The target is a DUF4369 domain-containing protein from Bacteroidota.

Target sequence: MKKLLAALFIASTAVIIAQPKGKDPKMAATLSPGYYCNLKGDTIKGEIQSNPTNGEPELYRGFNFKPKGNGKLVAISNKKAKCYGFDGRHFTLIPFDADFVYIEYLSKGRLNFMEYKYAGSVAGQPGIESIFFIQDTKADEASKELRELKQISTKFYKKDVKPYMKDQIATWDNLDKFTFRKEALINAINEFNTYYPSSSSAGKNDVEIEKVGDQPKEETE

Starting minibinder sequence: MTFEEKYEQFARDFAEYEARLDALEAAGSGGLEEVRRLKALVNRSLYQIFMTGAIVEDPDLARRYEELLDAFKELARRVVALERERAQ

Predicted starting complex, target first:
């Protein structure tokens, strides 16, 4: 019997992006206006706990949600929600290593750039590890299905991302070949997405409908 | 396509992917690119089965979708293990 390790084949350089928790250990949950998407596709608005008890990686496994009004804070698992968001952050469910996790959009548009964070161990010390993905949404425009997510190596990130960029923007050309800087890549992808907007901004589904006028046809002979 | 027709297509896909995985395992070495392509196909099916099965209202069919989902999770585990072995 083979035992699957959840180890990731391409280990990303750990990028610790931690927001300070509240300073009182007994503080109640910090709630932010937000939403989630149920599995049927409905968007449910309410509040999301932005300071999860077990730290930032918890957001990539599930979330706590309070319905509008006087509802109670309820844990929502990855078996009940395919997306959620709060404070300008947006998470979507993906299959990963024989399970389902949430990943966060770092840039959203024609190319999606996304991050998964998990609790790791580096030389026996607890830490937050990151894995990065790129996704070309072109197939979604044609087929209503997204192309598969591609995990990128932080060591060779330009090689991994280049097929999607087509060398069409100066910000991309100026990125350091060997040093991965997340914000620099976000900026390059945002510029690309501005140049190549998503299908929703392109208006591709417009069907020209000939107007039936009240007026007689003009004679040209 | 009906939910039953989708289920049958996923079941055919499972049989195909399992056979391809059996062959890759039997080869003993190499084939990393093919293992990774198979992983992608399995992951896509895993997601689609999960999303489809979550909205099936017929209890017997919903149970069958859950069983198929569990089978695909095990197949995904095997592909990931093979990928790790071949990447050494």

All structures and binding outcomes here are computed, and none has been measured.

## Step 1: A76L

Predicted binding by the A76L variant falls far behind that of the incumbent, here the starting design. Ala76, on the binder's third helix, rests against Ala98 in a target loop. With leucine there, the binder cannot be placed reliably, so its new contacts are unknown. The larger side chain may not fit beside the loop. Ala76 stays.

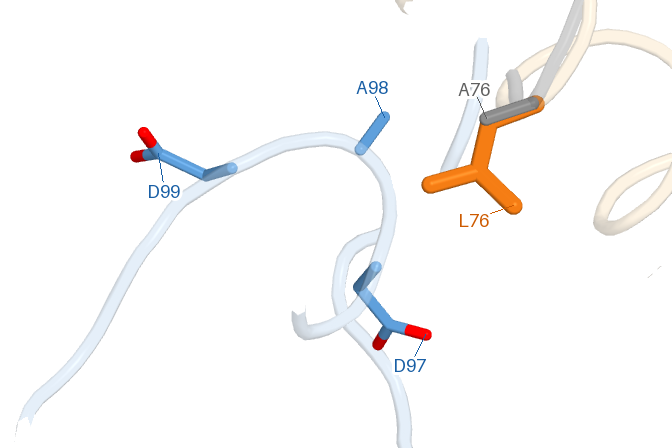
A76L laid onto the earlier design's pose, with the old side chain gray, the new one orange, and target Asp97, Ala98 and Asp99 blue. These views use one predicted model apiece and draw its polar contacts as dashes; only those that persist from model to model count as bonds in the text.

## Step 2: A76W

Against the incumbent, A76W is predicted to be weaker. Tryptophan keeps the contact with target Ala98 and also reaches Asp97. The binder shifts: its Tyr47 meets target Val207 and its Met51 meets target Leu39 and Ile209, while its Phe50 leaves Leu39. Added contacts need not mean a better fit, and the replacement is dropped.

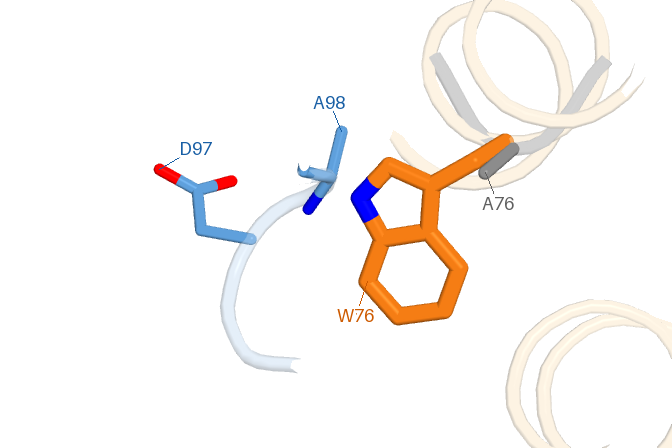
A76W beside target Asp97 and Ala98, with the old binder laid onto the new pose.

## Step 3: R77E

The computed outcome for R77E, compared with the incumbent, is a wash. Binder Arg77, on helix 3, only grazes target Ala98, whereas glutamate sits against it. In the shifted pose, binder Arg44 also meets target Leu146. The charge reversal and closer contacts bring no net benefit, so Arg77 remains.

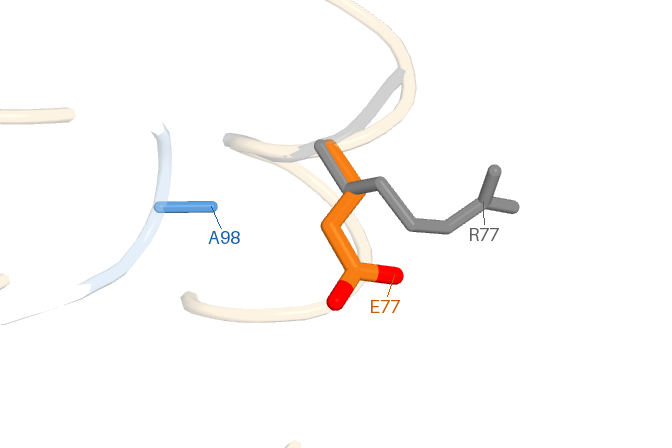
R77E beside target Ala98, with the old binder laid onto the new pose.

## Step 4: A87M

Modelled binding by the A87M variant surpasses that of the incumbent. Position 87 lies at the end of the binder's third helix, where neither alanine nor methionine touches the target consistently. The pose moves, and binder Met51 gains contact with target Leu39. The effect may be indirect, but the contacts do not establish its cause. A87M is carried forward.

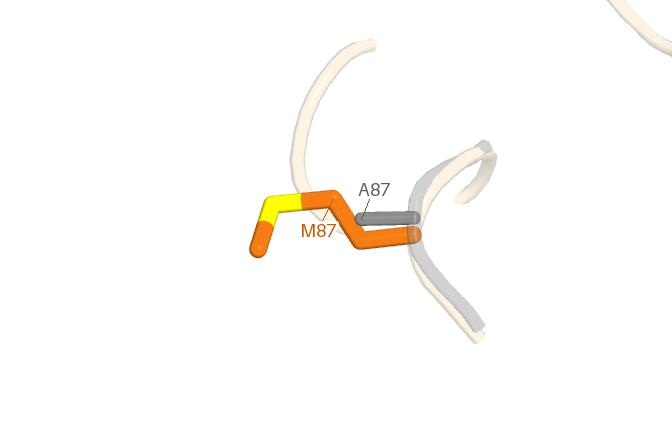
A87M, with the old binder laid onto the new pose and no target residue near enough to draw.

## Step 5: A76M

Against the new incumbent, A76M is weaker in the prediction. Methionine touches target Ala98 as alanine does, but the binder changes position and gains no new partner. Even a flexible side chain seems hard to accommodate here, and Ala76 is kept.

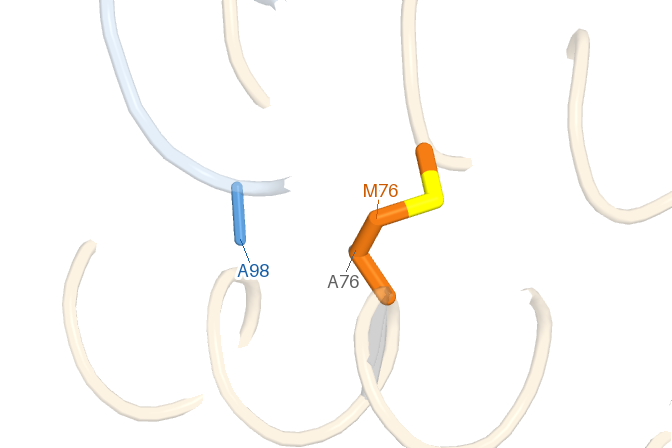
A76M beside target Ala98, with the old binder laid onto the new pose.

## Step 6: A76L

The predicted outcome for A76L, now made in the incumbent carrying Met87, is a large loss. Leucine still meets target Ala98, but the pose changes and binder Phe50 loses target Leu39. Alanine, which stays, probably lets helix 3 lie close to the target loop. Size alone cannot explain the order, since tryptophan is less costly than leucine, so shape may matter too.

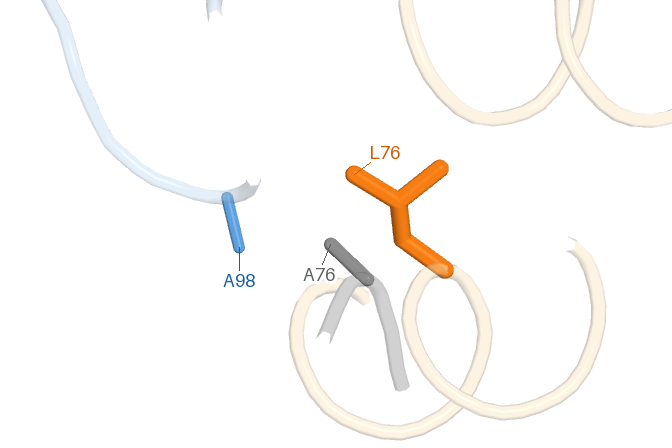
A76L beside target Ala98.

## Step 7: R44G

Computed binding by the R44G variant resembles that of the incumbent. Binder Arg44, on helix 2, forms a salt bridge with target Glu145 in the starting design but lies against target Lys211 in the incumbent. Glycine has no lasting contact. The change of partner and the tolerated removal both suggest that this arginine contributes little. The incumbent stands.

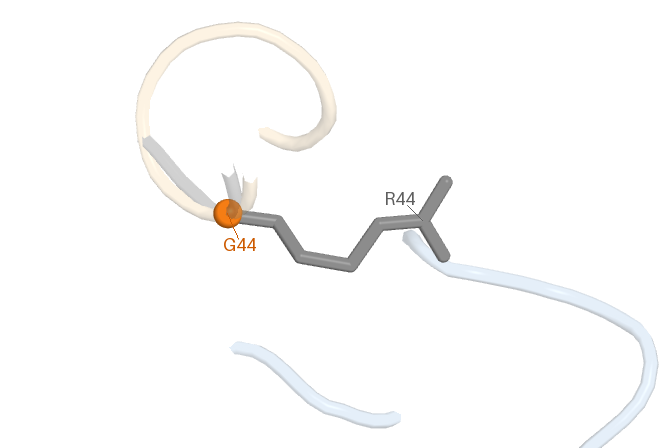
R44G, with the old binder laid onto the new pose and no target residue near enough to draw.

## Step 8: F50R

Against the incumbent, F50R is predicted to be stronger. Binder Phe50, on helix 2, contacts target Leu39, Lys79, Leu93 and Phe100. Arginine gives up the leucines, stays against Lys79 and Phe100, and forms a hydrogen bond to the backbone of target Asn78. Its flexible hydrocarbon stem and polar tip plausibly suit a site where a hydrophobic patch meets a polar loop. F50R joins A87M in the incumbent.

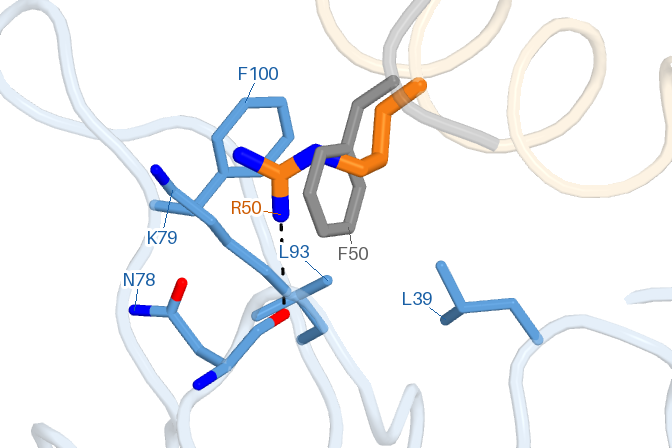
F50R among target Leu39, Asn78, Lys79, Leu93 and Phe100.

## Step 9: R50L

Relative to the incumbent, the modelled outcome for R50L is a wash. Leucine loses the hydrogen bond to target Asn78 and nestles against Leu39 and Phe100. Binder Leu46 also reaches target Phe100, while binder Lys73 approaches the similarly charged target Lys79.

This qualifies the previous step: neither positive charge nor the hydrogen bond appears essential. Part of arginine's advantage may come from removing the rigid aromatic ring. Arg50 is retained.

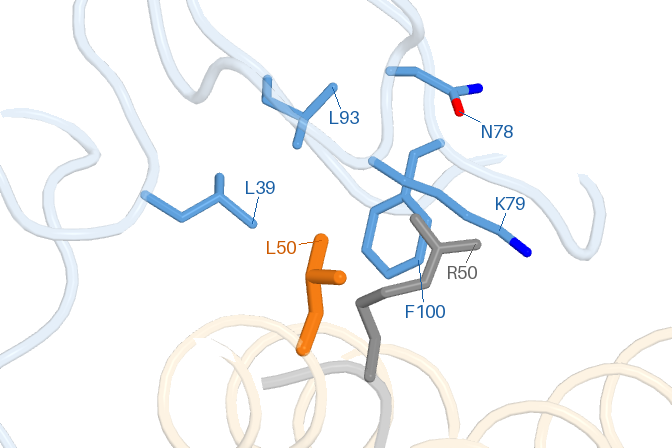
R50L among target Leu39, Asn78, Lys79, Leu93 and Phe100.

## Step 10: K6L

Predicted binding by the K6L variant is close to that of the incumbent. Position 6 is on the binder's first helix, and neither side chain engages the target steadily. The pose shifts and the salt bridge between binder Arg84 and target Asp97 disappears, at no evident cost. Lys6 stays.

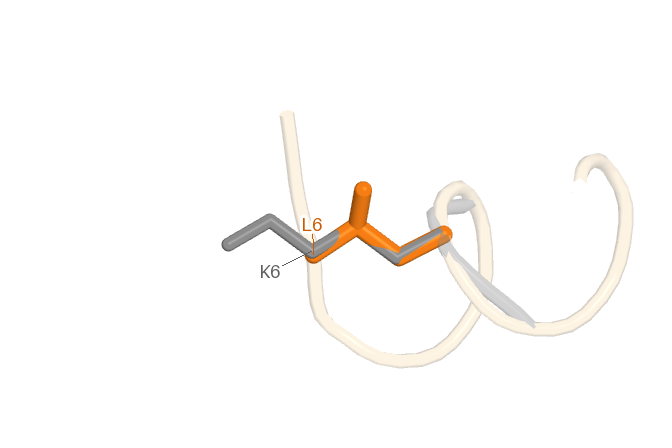
K6L, with the old binder laid onto the new pose and no target residue near enough to draw.

## Step 11: I55F

Set against the incumbent, I55F is computed to be equivalent. Binder Ile55, on helix 2, leans on Lys40 in a target loop, and phenylalanine does the same. Either can presumably cover the hydrocarbon part of the lysine, leaving the ring little to add. Ile55 remains.

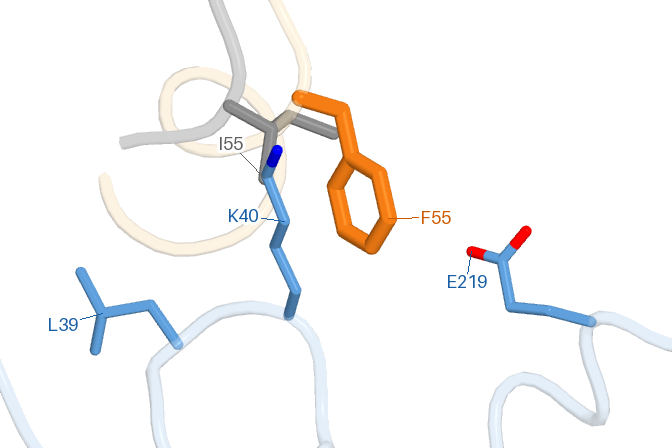
I55F with target Leu39, Lys40 and Glu219.

## Step 12: R44H

The predicted outcome for R44H is neither a gain nor a loss on the incumbent. Binder Arg44 now pairs with target Glu145, whereas histidine finds no stable partner. The bridge from binder Arg84 to target Asp97 goes too. Salt bridges exposed to water often contribute little, which may be the case for both. Arg44 is kept.

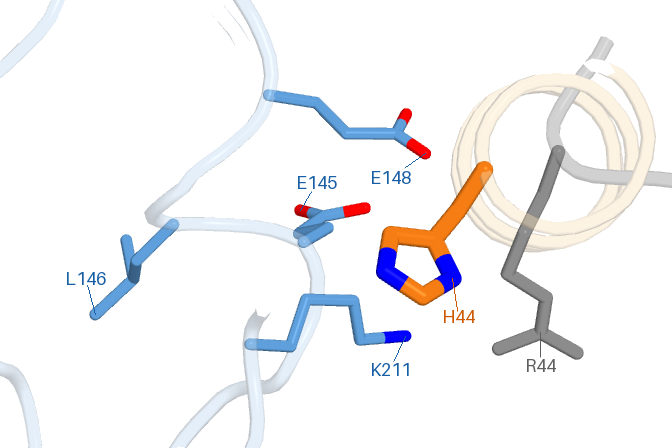
R44H with target Glu145, Leu146, Glu148 and Lys211.

## Step 13: R84K

Modelled binding by the R84K variant is on a par with that of the incumbent. Binder Arg84, late in helix 3, forms a salt bridge with target Asp97, which the shorter lysine only brushes. This is more direct evidence that the bridge is dispensable. The replacement is not adopted.

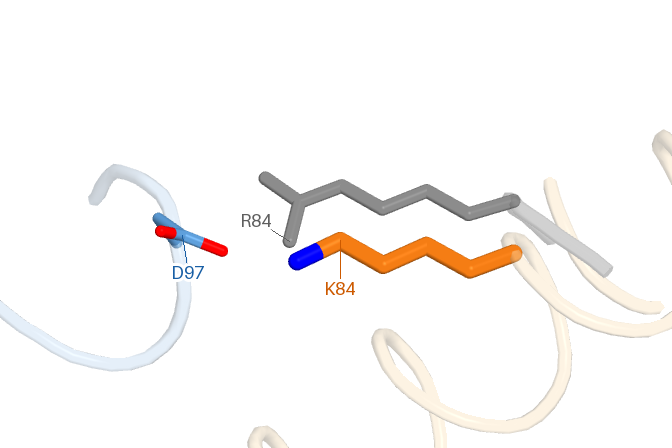
R84K beside target Asp97.

## Step 14: M51D

Against the incumbent, M51D is predicted to be far weaker. Binder Met51, on helix 2, lies against target Leu39 and the strand residue Lys82. Aspartate loses Leu39 and scarcely reaches Lys82, despite its opposite charge. The site appears to need a long nonpolar side chain, and a nearby lysine does not guarantee that an acid will fit. Met51 stays.

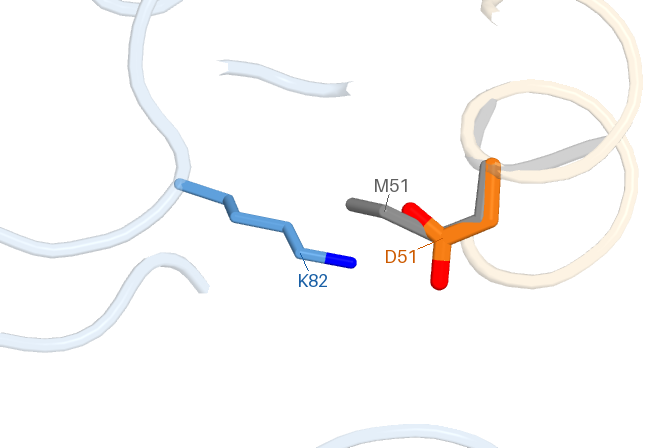
M51D beside target Lys82, with the old binder laid onto the new pose.

## Step 15: Y47G

The computed outcome for Y47G, compared with the incumbent, is a loss. Binder Tyr47, on helix 2, covers target Pro95 and Leu146, while glycine makes only glancing contact with Pro95 and Phe100. Aromatic rings sit well against proline, so lost packing is a likely cause, although glycine may also loosen the helix. Tyr47 is retained.

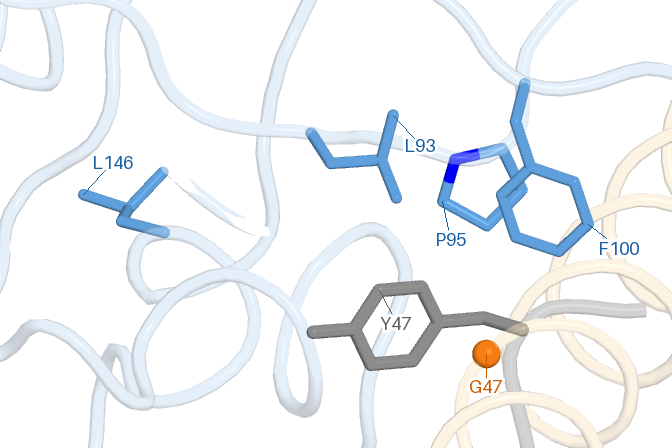
Y47G with target Leu93, Pro95, Phe100 and Leu146.

## Step 16: R50K

Predicted binding by the R50K variant resembles that of the incumbent. Like arginine, lysine donates a hydrogen bond to the backbone of target Asn78 and touches Phe100. It also bonds to and lies along the Asn78 side chain, and exchanges target Lys79 for Leu93. Different nonaromatic residues thus reach a similar result through different contacts. Arg50 remains.

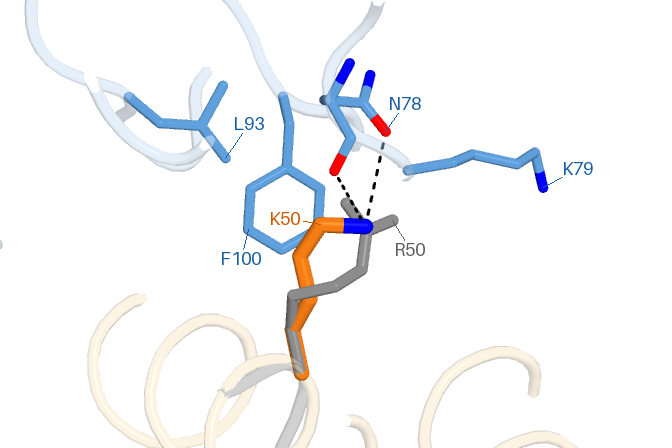
R50K with target Asn78, Lys79, Leu93 and Phe100, the old binder laid onto the new pose.

## Step 17: V80M

Against the incumbent, V80M is equivalent in the prediction. Binder Val80, on helix 3, skims target Asp97 and Ala98. Methionine makes fuller contact with Asp97, but binder Arg84 loses its salt bridge to that residue. A nonpolar side chain probably gains little beside an acid, and Val80 stays.

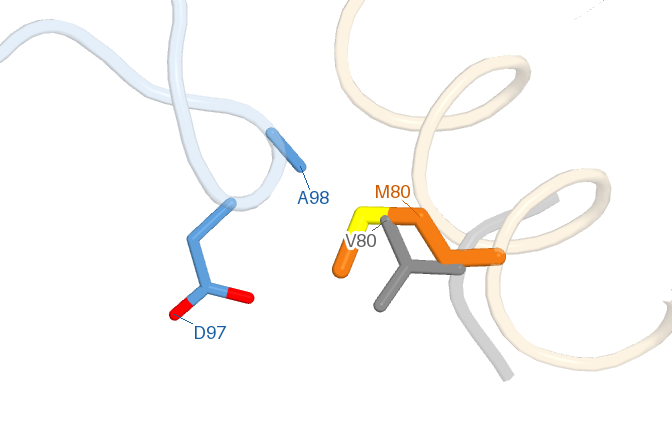
V80M beside target Asp97 and Ala98.

## Step 18: I55V

The modelled outcome for I55V, relative to the incumbent, is a wash. Valine is smaller than isoleucine yet keeps the contact with target Lys40. Together with I55F, this suggests that binder position 55 accepts nonpolar side chains of varied size. Ile55 is kept.

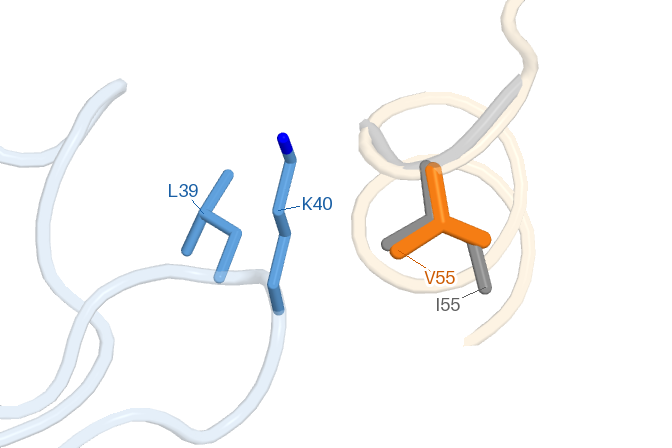
I55V beside target Leu39 and Lys40, with the old binder laid onto the new pose.

## What the predictions favor

The best design in the series carries F50R/A87M and is predicted to bind far better than the starting design, with a confidently modelled interface.

Final sequence: MTFEEKYEQFARDFAEYEARLDALEAAGSGGLEEVRRLKALVNRSLYQIRMTGAIVEDPDLARRYEELLDAFKELARRVVALERERMQ

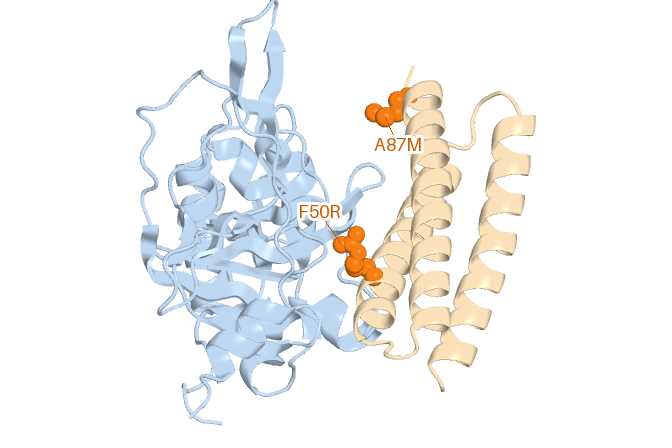
The whole final complex, with the target pale blue, the binder pale orange and the F50R/A87M side chains as orange spheres.

The binder meets the target with its second and third helices. On helix 2, Asn43, Leu46 and Tyr47 gather around target Pro95, while Met51, Ala54 and Ile55 cover the target's Leu39, Lys40 and Lys82. Helix 3 follows the target from Asp97 to Phe100: binder Leu69 and Lys73 touch Phe100, Lys73 forms a salt bridge with Asp99, and binder Ala76 and Arg77 lie against Ala98.

Among the binder positions tested, 47, 50, 51 and 76 appear to carry the interface. The predictions favor a substantial side chain such as tyrosine at 47, a long nonpolar one such as methionine at 51, and a small alanine at 76. At 50 they prefer arginine to phenylalanine, with lysine and leucine about as good as arginine. They also favor methionine over alanine at 87, for reasons the contacts leave unclear.

Binder position 55 accepts valine, isoleucine or phenylalanine, and the replacements tried at 6, 44, 77, 80 and 84 make little predicted difference, even when salt bridges to target Glu145 or Asp97 are lost. The predictions argue against glycine at 47, aspartate at 51, and larger side chains at 76, leucine above all.